User: Which surface of the bacterial cell division protein DivIVA does this 90-residue minibinder cover?

Target sequence: MYNDRITLTMQDILEKEFKIDARGYRLQEVDKFLDVIIKDYNEYNNIIKTLEKEKRELAQENTVLKNEVRNLKSSIEAARIGEKEITNVDLLRRISQLEKIILGKEQQ

Starting binder: DKDWRELKRIKDRDARRIARKMMKIVELAEQSDNDEINLMILKLLIKIVKDLLKEYKGDGEVNKFAKFLLKILEKLKKKVKRRIKRKKKK

Predicted structure:
């Protein structure tokens, strides 16, 4: 993917030699190699820009998900508290009903 | 420092083009955070400039710009080396 866009490896740079032959230093070969270096720097910059955009998008998604988790946790706690209160009220109602049966009836 | 004007004074067309491209690479390297690659490229560029100085001893404008370019390259190389040392400490 991104590595396919980069031409030079670190080994390529380390091993690069320009020789002086009978016609002198080969400036055309130097010139062409500099073009490859410039291309790779520009491509690195493009890759970095793309990765930074992706990083920002992931950070935004992370924030949204964290808020959703917080909201779900609040909803679960609210449901738990409500369930507890209903149980207590129901128990008190049942006790009251039993007291009426025991105390309010004749022998009956 | 800002010696783009001095590039115009280089009469050898091939040498001028190479000098221009080396200055462009310096600019790109200054903007790049890839210190290991920057160091290797700077070392290679310094070698090329030194070889160019040997080849063009008789051309005063090429010689003058090559010495200036070498100074810039060495300064940037030292800066990159310091950044690499700081990263290893952490």
């Amino acid at each position: 993917m991104y590595n396919d866009r980069i031409t030079l490896t670190m080994q390529d740079i380390l091993e690069k030699e320009f020789k002086i032959d009978a016609r002198g230093y080969r400036l055309q070969e130097v010139d062409k190699f500099l073009d490859v270096i410039i291309k790779d720097y520009n491509e690195y910059n493009n890759i970095i820009k793309t990765l930074e955009k992706e990083k920002r998008e992931l950070a935004q998604e992370n924030t949204v998900l964290k808020n959703e988790v917080r909201n779900l946790k609040s909803s679960i706690e609210a449901a738990r508290i409500g369930e507890k209160e209903i149980t207590n009220v129901d128990l008190l109602r049942r006790i009251s009903q039993l007291e009426k049966i025991i105390l309010g009836k004749e022998q009956q | 420092d800002k010696d783009w004007r001095e590039l115009k004074r280089i009469k050898d067309r091939d040498a001028r083009r190479i000098a221009r491209k080396m200055m462009k690479i310096v600019e790109l390297a200054e903007q790049s955070d890839n210190d290991e690659i920057n160091l290797m490229i700077l070392k290679l560029l310094i070698k090329i400039v030194k070889d160019l100085l040997k080849e063009y001893k008789g051309d005063g404008e090429v010689n003058k710009f090559a010495k200036f370019l070498l100074k810039i390259l060495e300064k940037l190389k030292k800066k990159v080396k310091r950044r690499i040392k700081r990263k290893k400490k952490k």

Expert: It covers a largely hydrophobic helical face, including target L27, V30, F33, L34, I37, I38 and Y41, bordered by acidic D31 and D35 and a loop containing Y25. The binder presents its second and third helices. All structures and binding effects here are computed, not measured. Each variant is compared with the incumbent, the best design so far.

User: Binder S32 rests against target Y41, and binder I41 against target I13, I37 and Y41. Does S32G/I41P loosen the hold?

Expert: Yes, the predicted hold is reduced. G32 loses its contact, and P41 no longer reaches target I13. Proline may disturb the third helix, though the glycine could also contribute.

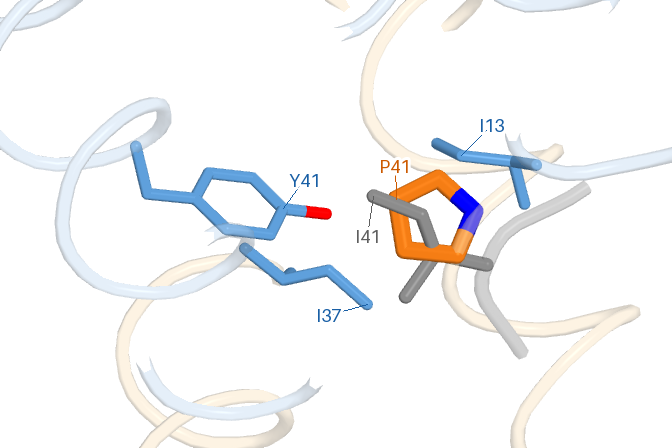
Binder I41P beside target I13, I37 and Y41, with the old side chain gray, the new one orange and target residues blue. Each close-up shows one of several predicted models, with close polar atoms joined by dashes; the description keeps to bonds found in a majority of the models.

User: Binder D14 touches target L27, while binder I25 nestles among target L34, I37, I38 and Y41. Estimate whether D14S/I25L improves, impairs or maintains predicted binding.

Expert: It is predicted to impair binding. Both positions keep their partners, but binder R17 loses packing with target D31, and binder S32 with target Y41. A small shift in fit may be responsible.

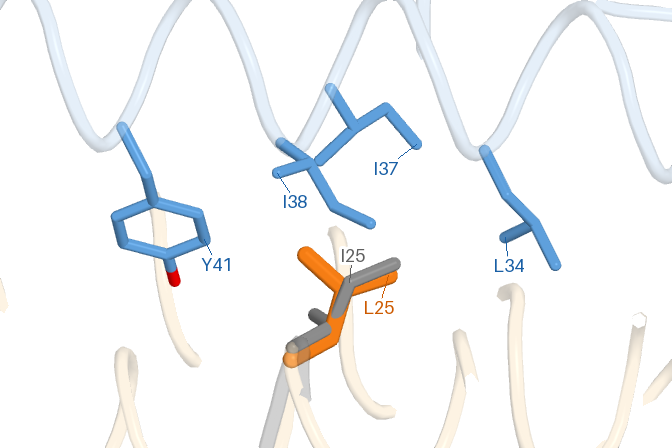
Binder I25L with target L34, I37, I38 and Y41.

User: Binder A15 has no lasting contact, and binder Y56 leans on target L27. Does A15G/Y56F make the binder less effective?

Expert: No, it is predicted to be about equally effective, so the incumbent stays. F56 only grazes target L27, while binder L52 picks up target Y25. The tyrosine hydroxyl appears dispensable.

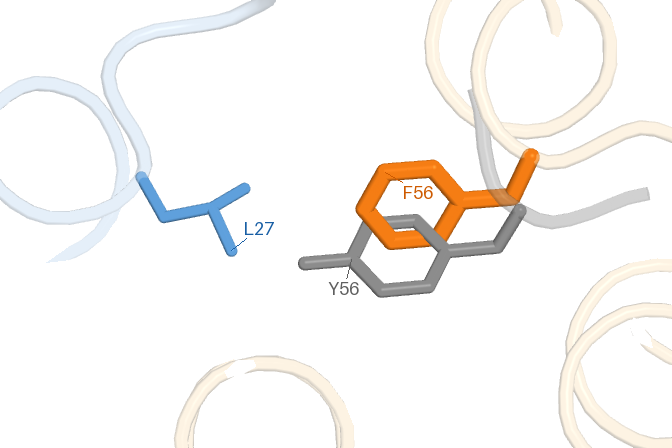
Binder Y56F with target L27.

User: Binder D14 meets target L27. Binder K21 lies across target L34 and I38 and forms salt bridges with D31 and D35. Does D14E/K21E weaken the grip?

Expert: Yes, the predicted grip is far weaker, and no reliable complex emerges. Glutamate at 21 would replace attraction to the target's aspartates with repulsion, a plausible cause, although D14E comes with it.

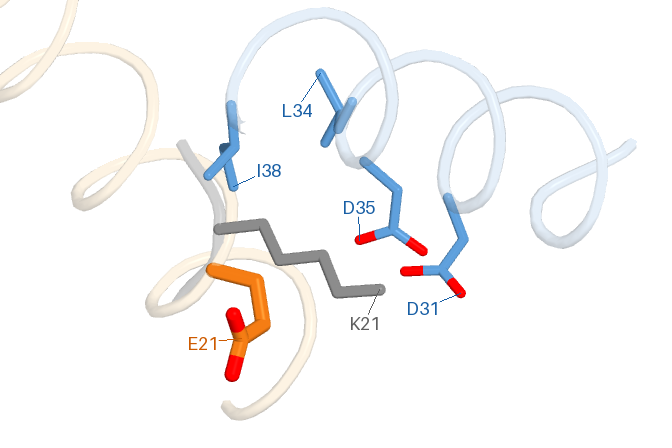
Binder K21E, overlaid on the incumbent's pose, with target D31, L34, D35 and I38.

User: Binder I41 contacts target I13, I37 and Y41, and binder K47 just brushes target K16. What is your estimate for I41T/K47E?

Expert: It is expected to impair binding. T41 retains only target I37, E47 makes no stable contact, and neighboring packing rearranges. Threonine, smaller and more polar, probably fills this hydrophobic site poorly.

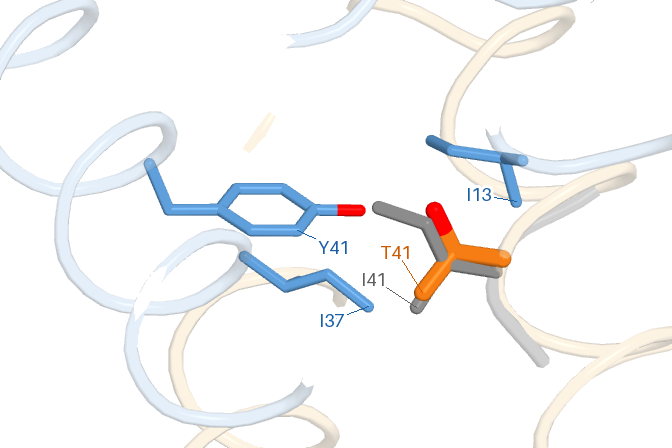
Binder I41T with target I13, I37 and Y41.

User: Binder L44 sits against target F33, binder L45 skims target L34, and binder I48 meets target F18 and V30. Is L44Y/L45G/I48L less effective?

Expert: Yes, far less in the prediction, which finds no dependable arrangement. Tyrosine could crowd the interface and glycine destabilize the helix, but the mutations cannot be judged separately.

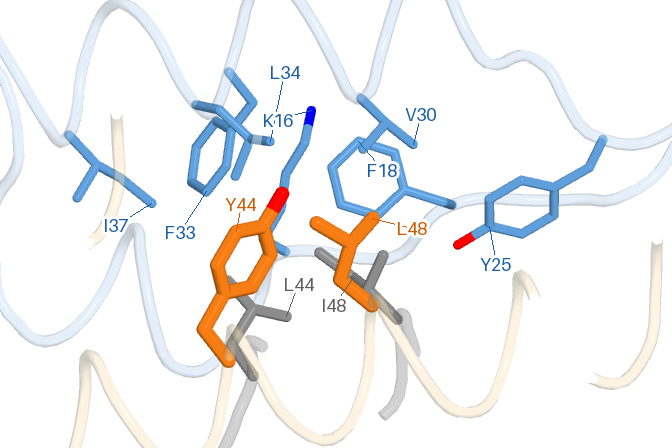
Binder L44Y and I48L, overlaid on the incumbent's pose, near target F18, V30, F33 and L34.

User: Binder I37 touches target Y44, binder I48 target F18 and V30, and binder Y56 target L27. Does I37V/I48T/Y56E reduce the hold?

Expert: No, the modelled hold is essentially unaffected, and the incumbent remains. V37 switches to target M10, T48 keeps both partners, and E56 loses contact. Threonine's branching resembles isoleucine's, which may suffice at 48, and the ring at 56 seems optional.

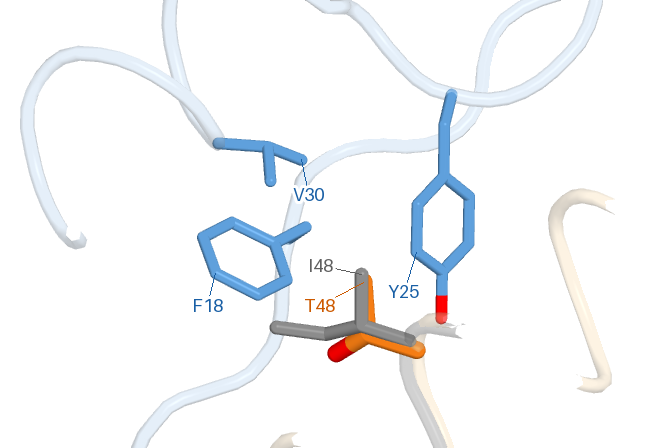
Binder I48T with target F18, Y25 and V30.

User: Binder D51 lies against target Y25, and binder E55 hydrogen-bonds to that tyrosine's backbone. Is D51S/E55R expected to improve, impair or maintain binding?

Expert: It is predicted to improve binding, and this variant becomes the incumbent. Both new residues hydrogen-bond to the target Y25 backbone. R55 also forms a salt bridge with target D21, packs against R23 and L27, and makes a backbone hydrogen bond with R23. These gains plausibly outweigh having target R23's positive charge nearby, though the mutations share the credit.

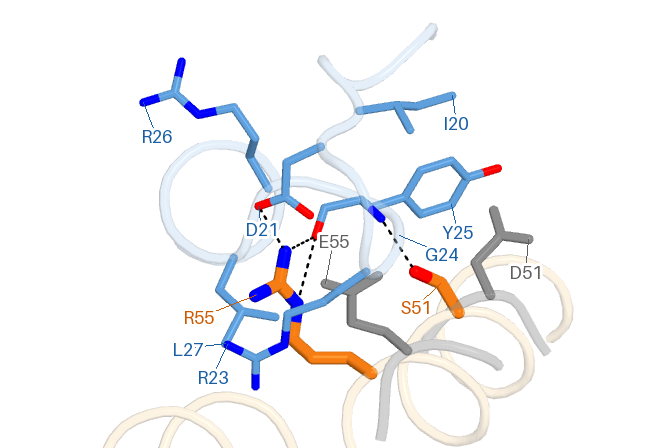
Binder E55R and D51S with target D21, R23, Y25 and L27.

User: Binder A29 hardly reaches target Y41, binder I41 contacts target I13, I37 and Y41, and binder K54 touches target R23. Does A29E/I41F/K54L make binding less effective?

Expert: Yes, the prediction is less effective binding. E29 hydrogen-bonds to target Y41, F41 adds target L8, and L54 keeps target R23. However, binder E36 loses target M10 and binder L44 loses target F18. Perhaps the larger ring displaces its neighbors.

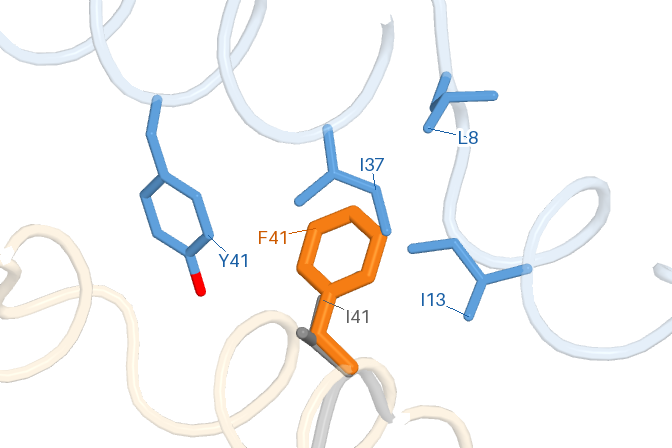
Binder I41F with target L8, I13, I37 and Y41.

User: Binder I18 covers target L27, V30 and D31, binder L44 meets target F18 and F33, and binder R55 pairs with target D21. Does I18T/L44R/R55K loosen the hold?

Expert: Yes, the computed hold falls sharply, with no trustworthy placement of the binder. Putting a charge against the target's phenylalanines is probably costly, and the other mutations may compound it.

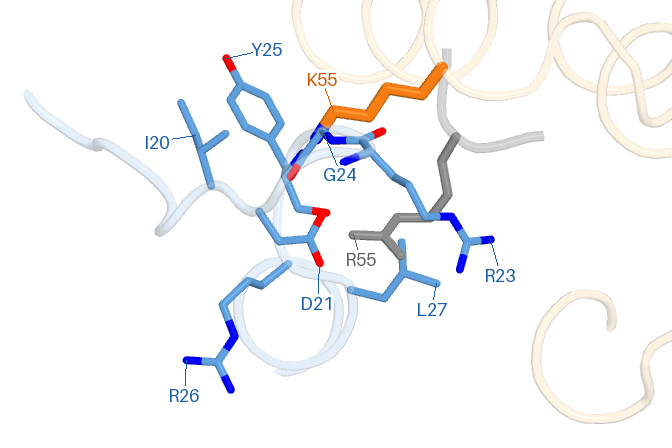
Binder R55K, overlaid on the incumbent's pose, with target D21, R23, Y25 and L27.

User: Binder K24 touches target I38, and binder I25 meets target L34, I37, I38 and Y41. Estimate the effect of K24E/I25V.

Expert: It is expected to maintain binding, leaving the incumbent in place. E24 still touches target I38, and V25 keeps target I37 and I38. Valine preserves isoleucine's branching near the backbone, which might explain why it fares better than the earlier leucine, though the accompanying mutations differ.

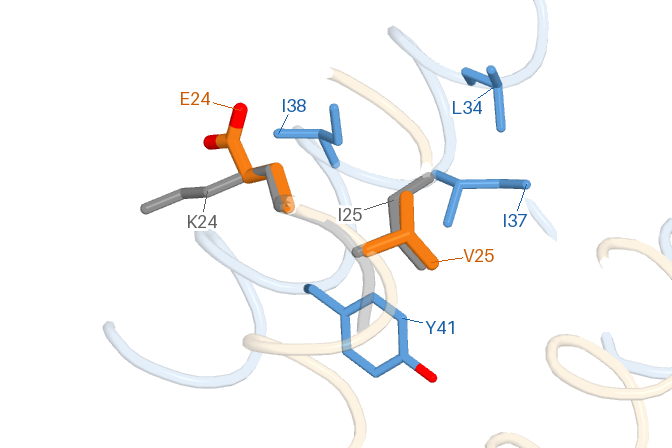
Binder I25V and K24E with target L34, I37, I38 and Y41.

User: Binder L28 contacts target I38 and Y41, binder R55 engages target D21, R23, Y25 and L27, and binder Y56 touches target L27. Is L28V/R55T/Y56H less effective?

Expert: Yes, it is expected to be less effective. V28 keeps only target Y41, T55 only target R23, and H56 nothing steady. Binder S51 also loses its hydrogen bond. Since other replacements at 56 are tolerated, the shorter side chains at 55 and 28 are likelier causes.

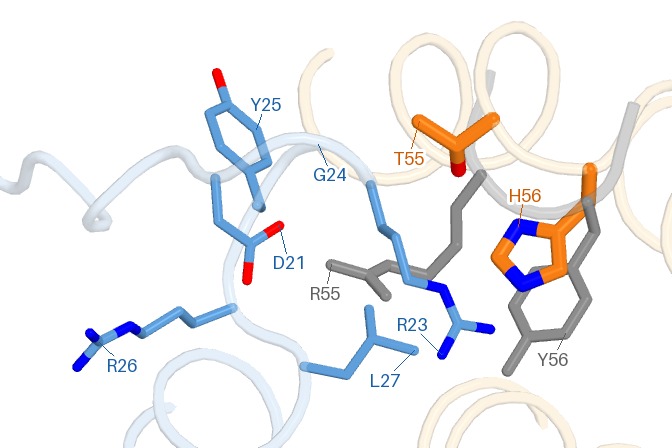
Binder R55T and Y56H with target D21, R23, Y25 and L27.

User: Binder E36 touches target M10, binder N38 hydrogen-bonds to target Y41, and binder R55 bridges to target D21. Does E36Q/N38L/R55Q weaken the grip?

Expert: Yes, the predicted grip weakens greatly. Q36 keeps target M10, but L38 loses its contact. Q55 hydrogen-bonds with target R23 and Y25, yet cannot form the salt bridge. Losing polar anchors at both ends of the interface may explain the drop.

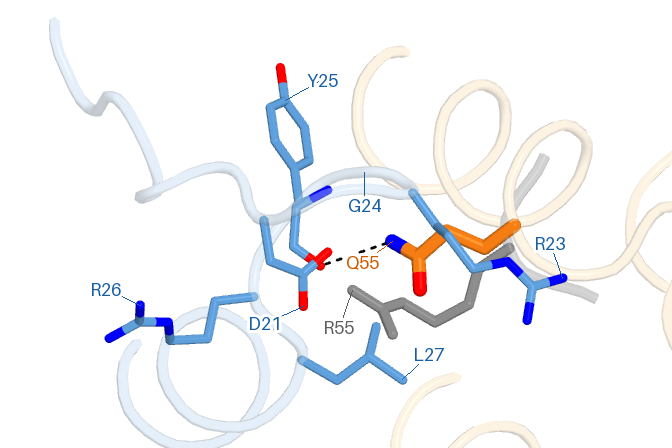
Binder R55Q with target D21, R23, G24 and Y25.

User: Binder L52 only grazes target L27, while binder R55 reaches target D21, R23, Y25 and L27. Is L52D/R55K expected to improve, impair or maintain binding?

Expert: It is predicted to impair binding. D52 remains marginal, K55 makes no lasting contact, and binder L44 loses target F18. Positive charge alone seems insufficient at 55, where arginine offers more reach and hydrogen bonding, although the aspartate may also hurt.

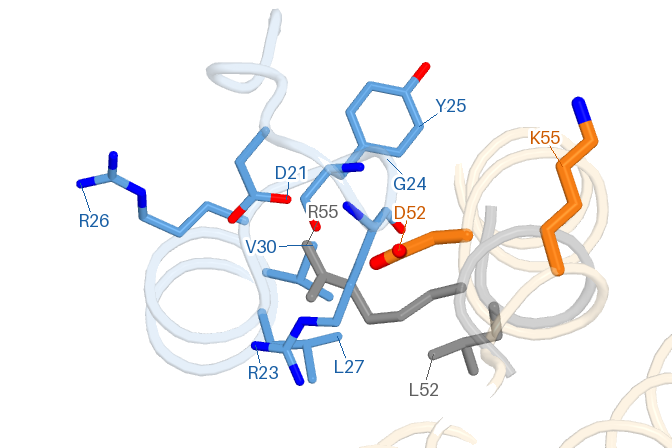
Binder R55K and L52D with target D21, R23, Y25 and L27.

User: Binder R17 forms a salt bridge with target D31, binder M22 touches target L34, and binder I41 meets target I13, I37 and Y41. Does R17Y/M22Y/I41W make the binder less effective?

Expert: Yes, it is predicted to be far less effective, and no convincing complex forms. The salt bridge is no longer possible, and the bulky rings may overfill the interface.

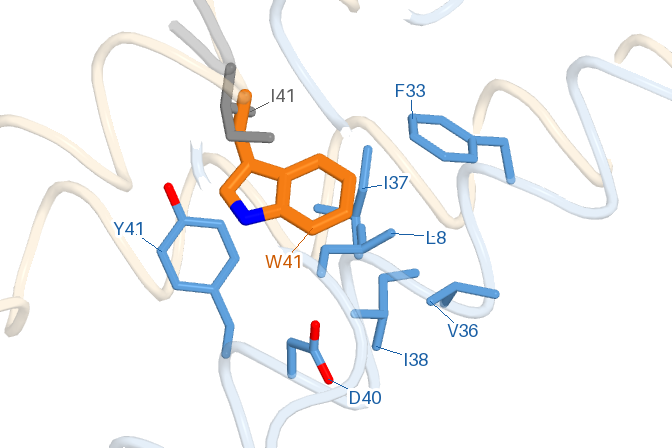
Binder I41W, overlaid on the incumbent's pose, near target F33, I37, I38 and Y41.

User: Binder E36 contacts target M10, binder L44 target F18 and F33, and binder L45 faintly target L34. Does E36M/L44R/L45Y reduce the hold?

Expert: Yes, the modelled hold is greatly reduced, and the binder's position is uncertain. Every variant replacing binder L44 fares this way, suggesting that leucine suits the aromatic patch, though it never changes alone.

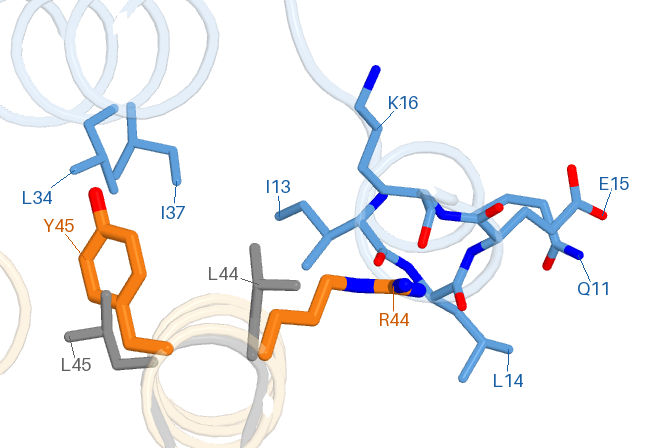
Binder L44R and L45Y, overlaid on the incumbent's pose, near target I13, L14, L34 and I37.

User: Binder D1 has no stable contact, binder I37 touches target M10 and Y44, and binder M40 touches target M10. Estimate the effect of D1S/I37L/M40A.

Expert: It is expected to improve binding, making this the incumbent. S1 remains out of contact, L37 lies against target Y41 and Y44, and A40 meets target L14. Leucine may fit the tyrosines better while alanine lets the helix settle, but neither effect is isolated.

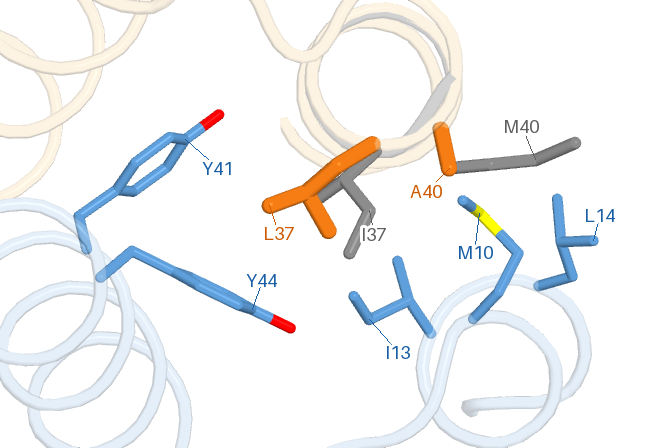
Binder I37L and M40A with target M10, L14, Y41 and Y44.

User: Which design comes out best overall?

Expert: The one carrying D1S/I37L/M40A/D51S/E55R. It has a confidently modelled interface and is predicted to bind far better than the start.

Final binder: SKDWRELKRIKDRDARRIARKMMKIVELAEQSDNDELNLAILKLLIKIVKSLLKRYKGDGEVNKFAKFLLKILEKLKKKVKRRIKRKKKK

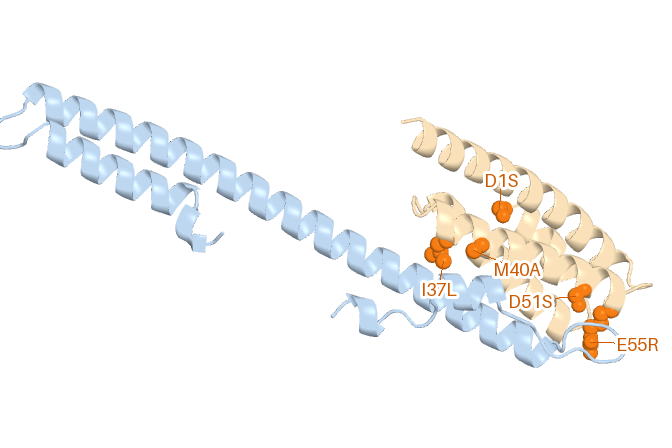
The final complex, with the target pale blue, the binder pale orange and side chains differing from the start as orange spheres.

User: What does this target want from a binder?

Expert: The predictions favor a hydrophobic center with polar anchors around it, though individual roles are inferred from combined mutations. Medium-sized aliphatic side chains at binder 18, 25, 28, 41 and 44 cover the target's helical face, notably I41 against target I13, I37 and Y41, and L44 against target F18 and F33. Binder L37 with a small A40 suits the area around target L14, Y41 and Y44.

Around that center, the predictions favor binder R17 and K21 facing target D31 and D35, binder N38 hydrogen-bonding to target Y41, and binder S51 and R55 gripping the target loop at Y25 and D21. Binder 24 and 56 appear permissive, and valine at 25 and threonine at 48 seem tolerated.

The predictions disfavor an acid at binder 21, proline, threonine or large rings at 41, arginine or tyrosine at 44, and exchanging the arginine at 55 for lysine, glutamine or threonine.